The target was a 4Fe-4S dicluster domain-containing protein from Eubacteriales: MKLISPDTTKCVKCYACTEVCPMKVIGISASGFPEPKSYAYRLCINCGYCVDICVFDALHHKVRKQRSSDPGAAIRRYEEMKKKRKSEQEIK

The starting binder was an antibody Fv: VH: QVQLVQSGAEVKKPGSSVKVSCKASGGTFKDYVYHWVRQAPGQGLEWIGRIVIFIDNTNYNQKFKGRATITADKSTSTAYMELSSLRSEDTAVYYCARGPKKPPISLDYWGQGTLVTVSS VL: QIQLTQSPSSLSASVGDRVTITCSASSSVKLIYWYQQKPGKAPKAWIYYTSNLESGVPSRFSGSGSGTDYTLTISSLQPEDFATYYCQQSDGSTYTFGGGTKVEIK

Backbone model:
Amino acid sequence: MKLISPDTTKCVKCYACTEVCPMKVIGISASGFPEPKSYAYRLCINCGYCVDICVFDALHHKVRKQRSSDPGAAIRRYEEMKKKRKSEQEIK
Amino acid sequence: QVQLVQSGAEVKKPGSSVKVSCKASGGTFKDYVYHWVRQAPGQGLEWIGRIVIFIDNTNYNQKFKGRATITADKSTSTAYMELSSLRSEDTAVYYCARGPKKPPISLDYWGQGTLVTVSS
Amino acid sequence: QIQLTQSPSSLSASVGDRVTITCSASSSVKLIYWYQQKPGKAPKAWIYYTSNLESGVPSRFSGSGSGTDYTLTISSLQPEDFATYYCQQSDGSTYTFGGGTKVEIK
């Protein structure tokens, strides 16, 4: 069983899950869906941000099986990562 | 009961911009994906793009990338689509539509449409 | 980007006729959706997941297909079925519509 499994009937490929992952263990499959990278089991800290940010319940995590009722930490991290990426693009 | 009410018809000159609004009622606005689809007179449906409200994430049909901007205001439950550098070919009825929070990925609720006419 | 080609682009048929509309994709797709649109109105979701009828859609409608070739069939055409039908697919992030098939009463 994979650490991260997308429900391809729910996923809208917004990639918020990949953005919020602190360990960067979520990659993108050939068909464009999120999937675990190599060694994801070893590096994942089971924080659940990827599950929490997905409002469509499209991502199954082997350890964090349910979305938090308050996804505020995942939302704040998503917004922080989005700002970082924009700032880095402007510097180059 | 979900309703999508769009702003009124507009007449625009080539080179200008238009911003169409879509106000949602009867549901939780932030939990959904909103789409913009247009239809030129006598022609078929053409997808412009969509916004995932919860995370303010957009994706566009490549044909419109650079000209279309989709935004939302959660406080008023309103989605917007702005199309710039208008040409006569942009004359169409513009629809907003809502995808489901959970499958299927059909567009199950549609606004009434907004006619945008671009003429010199 | 996947393109959807519908045929025919229009057809005329009599009440009671069996009508078949096709939707062909430029590459394999998993699921097709169908919409009905009457003149002056917004489209209505009609068939989802290739073969499932939306609530309120009469049982004379059916959908089938796989891979690149999909169909919508009306077993016995009724006057209220006069409309244009669109197929649609999505890869999750982008949406594509077919060109539409206009069904007219002869």

Binder residues are marked HC (heavy chain) or LC (light chain) and numbered sequentially along each chain, while unmarked residues belong to the target. All structures and effects on binding described here were computed, and none was measured.

The site comprised the loop from T8 to Y15, a hydrophobic patch formed by I53, V55 and F56, and nearby helical residues. In the starting model, HC V33 and HC V52 lay against F56, HC F54 against V55 and I75, and HC I55 among C14, A16, I53 and Y78. Along the loop, HC R50 hydrogen-bonded to the V12 backbone, HC N57 touched C14, CDR-H3 met T9 and K10, and CDR-L3 met K13. Each round made one change to the baseline, the best design up to that point.

## Round 1: HC V33W

HC V33W, in CDR-H1, was predicted to impair binding severely. The valine had rested against F56, whereas the tryptophan variant could not be placed reliably on the target. The indole was probably too large for the space beside that ring.

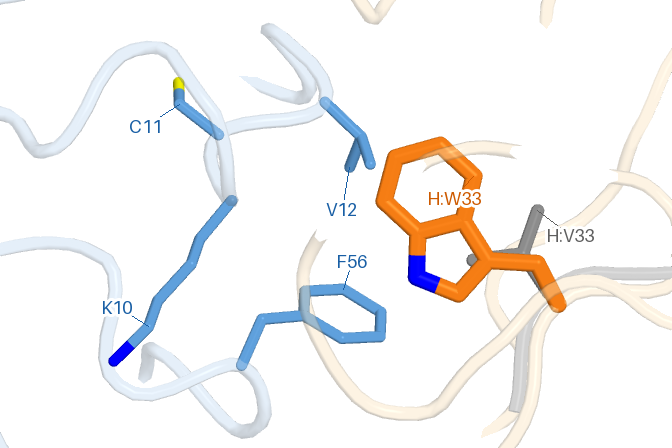
HC V33W is shown near V12 and F56, with the old side chain in gray, the new one in orange and target residues in blue. Dashes in these pictures mark polar contacts in a single prediction; the description keeps to bonds found in a majority of the models.

## Round 2: HC F54N

With HC F54N, in CDR-H2, computed binding went down sharply. The phenylalanine had covered V55 and I75, and no dependable complex emerged without it. A small polar amide is presumably a poor partner for these aliphatic side chains.

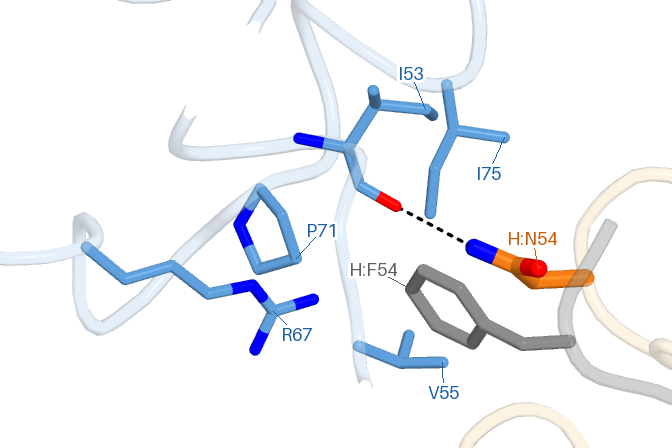
HC F54N is shown with I53, V55 and I75.

## Round 3: HC V52F

The predicted effect of HC V52F, also in CDR-H2, was strongly negative. The valine had adjoined F56, and its replacement left the binding mode uncertain. Since both side chains are hydrophobic, crowding was the likelier cause.

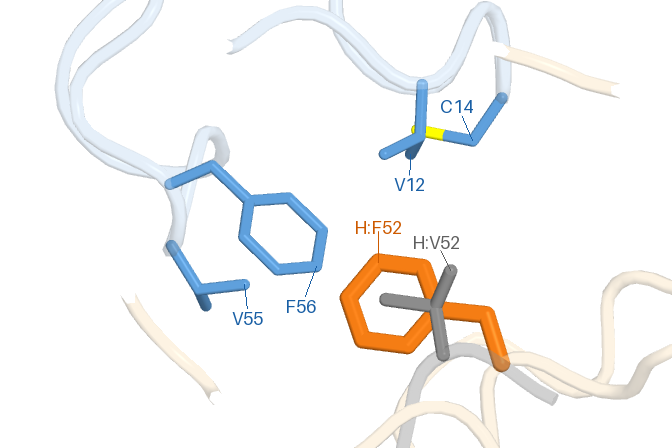
HC V52F appears beside C14, V55 and F56.

## Round 4: HC I55N

HC I55N was predicted to improve binding, and it entered the baseline. Where isoleucine had only packed against C14, A16, I53 and Y78, asparagine hydrogen-bonded to the C14 backbone and to Y78 while still leaning on the tyrosine. Nearby, HC V33 gained contact with V12 and HC V52 with C14, and HC F54 left I75 and reached A16. The amide probably satisfied polar groups that a hydrocarbon could only cover.

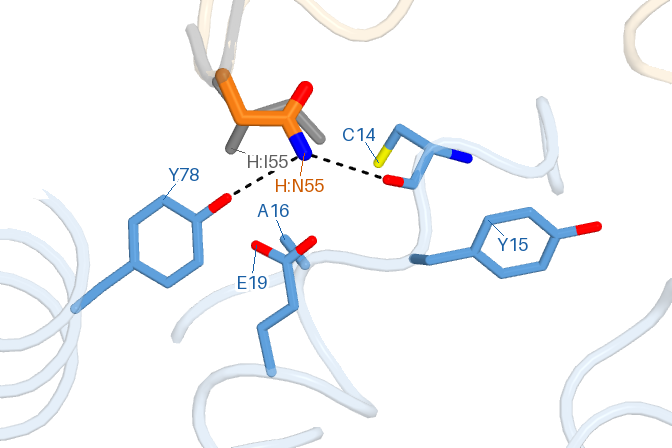
HC I55N is shown among C14, A16, E19 and Y78.

## Round 5: HC F54A

HC F54A was predicted to be very harmful. In the new baseline the ring lay against A16, I53, V55 and Y78, but the alanine variant had no trustworthy placement. A methyl group presumably could not span so broad a surface.

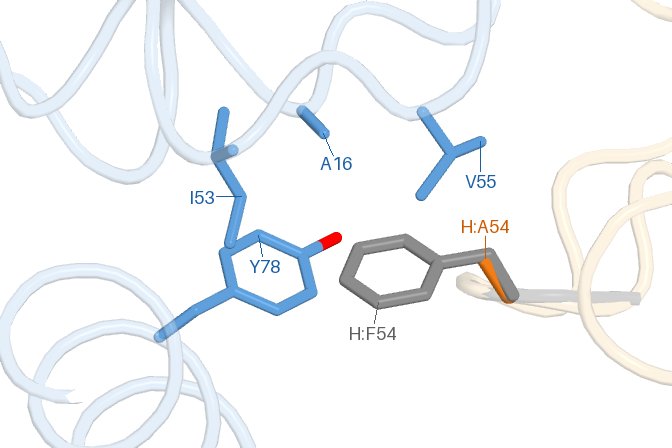
HC F54A is drawn with A16, I53, V55 and Y78.

## Round 6: HC F54S

Computed binding went down with HC F54S. The antibody adopted a different pose, in which serine kept none of the ring's contacts and formed no lasting ones of its own. This again suggested a need for hydrophobic bulk, although the contacts did not explain why serine cost less than alanine.

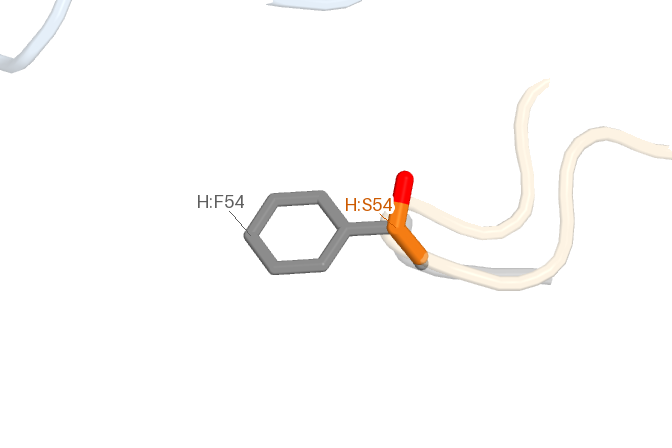
HC F54S is shown with no target residue close enough to be drawn.

## Round 7: LC D91W

LC D91W, in CDR-L3, was predicted to impair binding. In the baseline, the aspartate held K13 through a backbone hydrogen bond and a salt bridge. Tryptophan instead lay against P71 in a rearranged complex, suggesting that the charge pair had helped to orient the antibody.

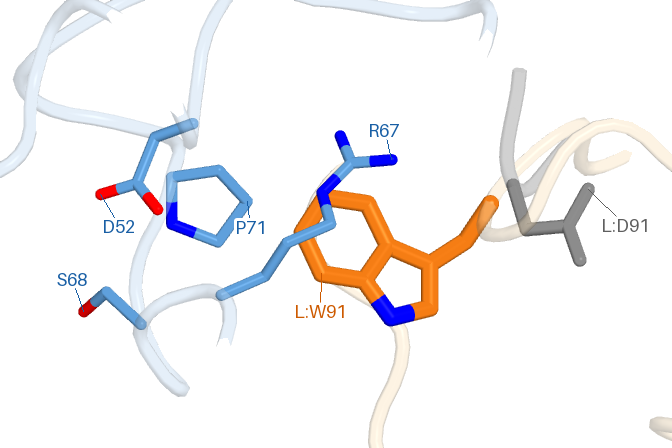
LC D91W appears with D52, R67, S68 and P71.

## Round 8: HC R50I

For HC R50I, in CDR-H2, the predicted effect was strongly negative. Arginine had hydrogen-bonded to the V12 backbone, which an isoleucine side chain cannot do. That loss may explain why the variant found no convincing pose.

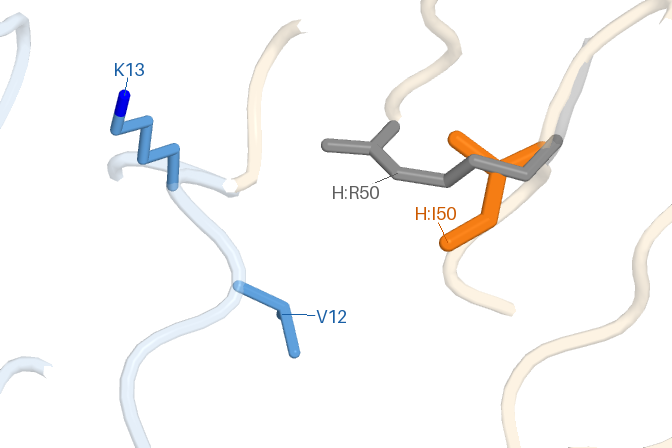
HC R50I is shown beside V12 and K13.

## Round 9: HC N55D

HC N55D sent computed binding down steeply. The asparagine had bonded to the C14 backbone and Y78, whereas the aspartate variant could not be positioned with confidence. Aspartate is similar in size but lacks the amide's hydrogen-bond donor, and its charge may have been repelled by nearby E19.

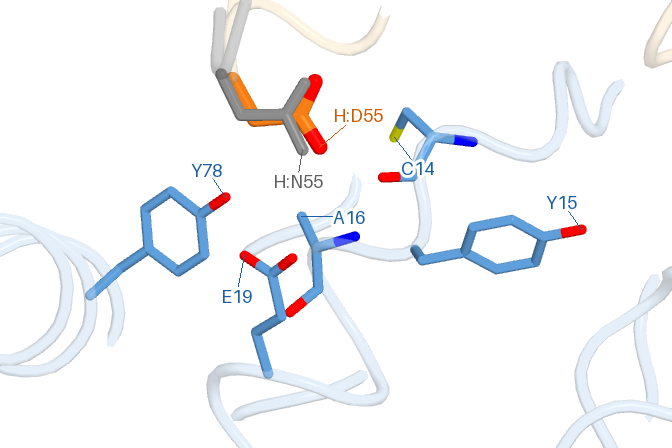
HC N55D is drawn among C14, E19 and Y78.

## Round 10: HC P100T

HC P100T, in CDR-H3, was predicted to be helpful and joined HC I55N in the baseline. Neither proline nor threonine touched the target consistently, so the contacts did not explain the gain. Releasing proline's backbone constraint may have let the loop settle more favorably.

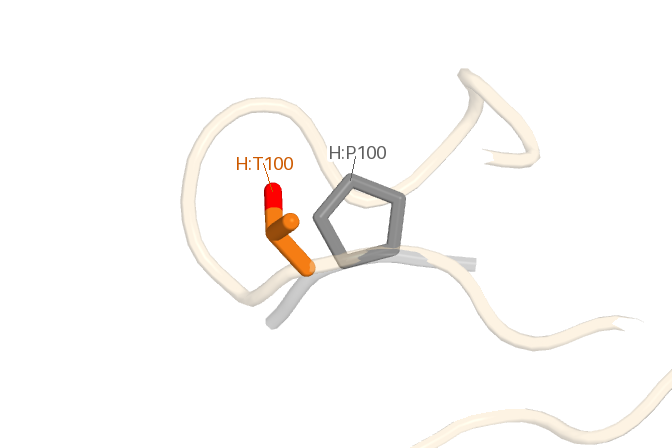
HC P100T is shown with no target residue near enough to appear.

## Round 11: LC K30H

LC K30H, in CDR-L1, was predicted to be harmless but offered no clear gain, and the baseline kept its lysine. Lysine had hydrogen-bonded to T8, while histidine bonded to the T8 backbone and rested on T8 and F33. In CDR-H3, HC P103 gained contact with K10 as HC P104 lost K10, V12 and F56. These gains and losses appeared to cancel.

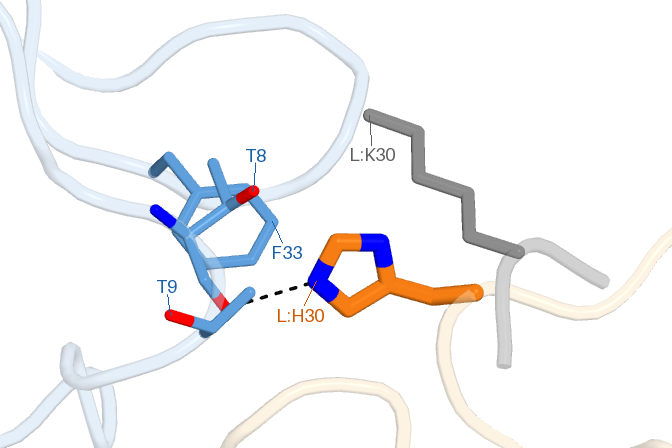
LC K30H appears next to T8, T9 and F33.

## Round 12: LC S93T

LC S93T, in CDR-L3, was predicted to impair binding greatly. Threonine touched K13 as serine had, but the salt bridge between LC D91 and K13 disappeared. The added methyl group may have disturbed that pairing, which would make a conservative substitution costly.

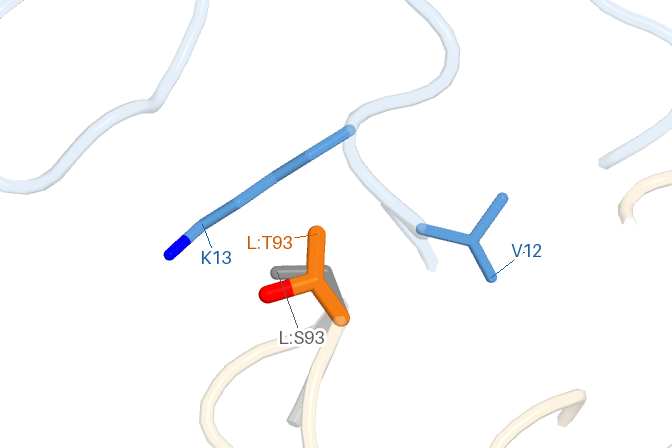
LC S93T is shown with V12 and K13.

## Round 13: LC G92L

The predicted effect of LC G92L was large and negative. Glycine had only grazed C11 and V12, and with leucine no reliable complex was obtained. There may have been no room for a side chain, or CDR-L3 may have needed glycine's backbone freedom.

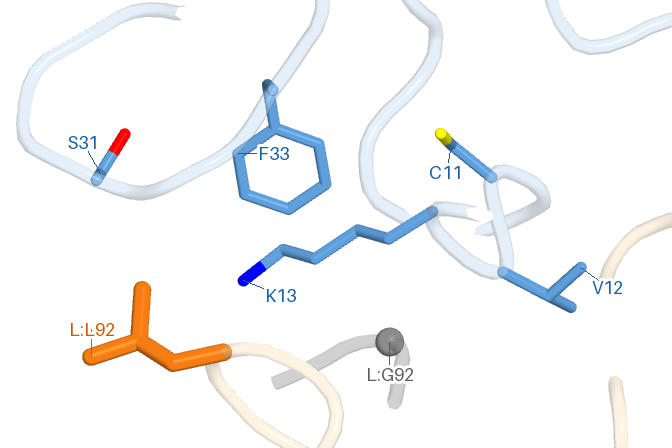
LC G92L is drawn near C11, V12, K13 and F33.

## Round 14: HC D31E

With HC D31E, in CDR-H1, computed binding went up substantially, and the change was carried forward. Aspartate had made only glancing contact with V55 and F56, whereas glutamate lay against P71. Its neighbor HC K30 also gained contact with I75 and a salt bridge to E79. Since the charge was unchanged, the extra methylene probably helped the loop engage this helical surface.

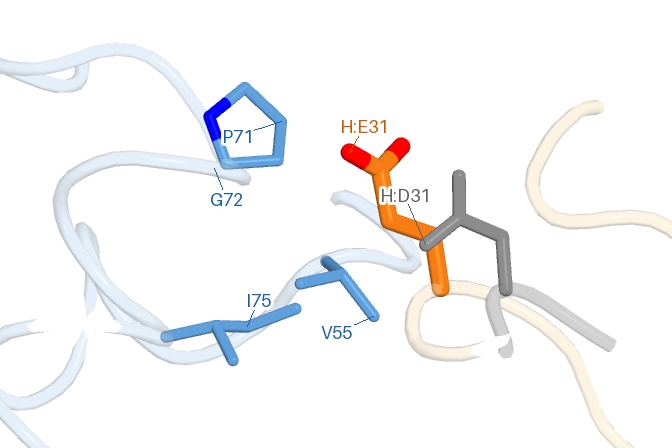
HC D31E is shown with V55, P71, G72 and I75.

## Round 15: HC R50F

HC R50F was predicted to be highly harmful. Phenylalanine replaced the hydrogen bond to the V12 backbone with packing against V12 and F56, and the antibody shifted. HC V33 exchanged V12 for V55 and HC I105 reached F56, while LC K30 lost its bond to T8 and LC L31 its contact with T9. As with isoleucine, a hydrophobic side chain seemed unable to replace the arginine's polar anchor.

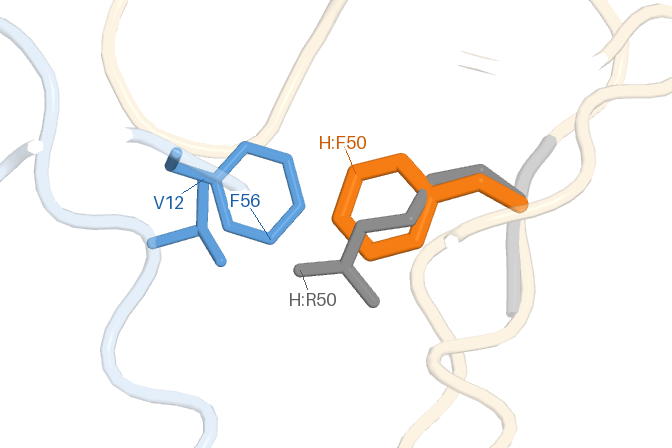
HC R50F appears beside V12 and F56.

## The resulting design and its interface

The best design carried HC D31E + HC I55N + HC P100T and was predicted to bind far better than the start: VH: QVQLVQSGAEVKKPGSSVKVSCKASGGTFKEYVYHWVRQAPGQGLEWIGRIVIFNDNTNYNQKFKGRATITADKSTSTAYMELSSLRSEDTAVYYCARGTKKPPISLDYWGQGTLVTVSS VL: QIQLTQSPSSLSASVGDRVTITCSASSSVKLIYWYQQKPGKAPKAWIYYTSNLESGVPSRFSGSGSGTDYTLTISSLQPEDFATYYCQQSDGSTYTFGGGTKVEIK

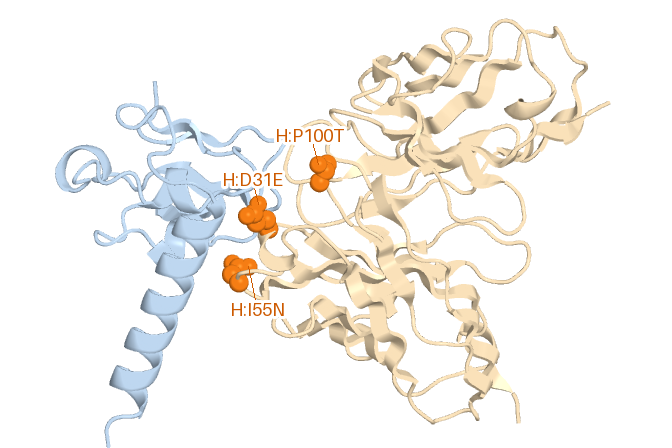
The final complex is shown with the target in pale blue, the binder in pale orange and the side chains of HC D31E + HC I55N + HC P100T as orange spheres.

In this confidently modelled interface, the predictions favored a closely fitted hydrophobic center. That meant a large aromatic ring at HC 54, spread over C14, A16, I53, V55, I75 and Y78, and compact valines at HC 33 and HC 52 against F56. Around it they favored specific polar partners: arginine at HC 50 for the V12 backbone, a neutral amide at HC 55 for the C14 backbone and, in the final model, E19, and aspartate at LC 91 for K13, followed by a small glycine and serine. At the edge, glutamate was preferred at HC 31 against P71, with HC K30 paired to E79. Threonine was preferred to proline at HC 100 without steady contact, and LC 30 accepted lysine or histidine.

The predictions argued against aromatic bulk at HC 33, HC 52 or LC 91, small residues at HC 54, hydrophobic replacements at HC 50, a negative charge at HC 55, and enlargement of LC 92 or LC 93.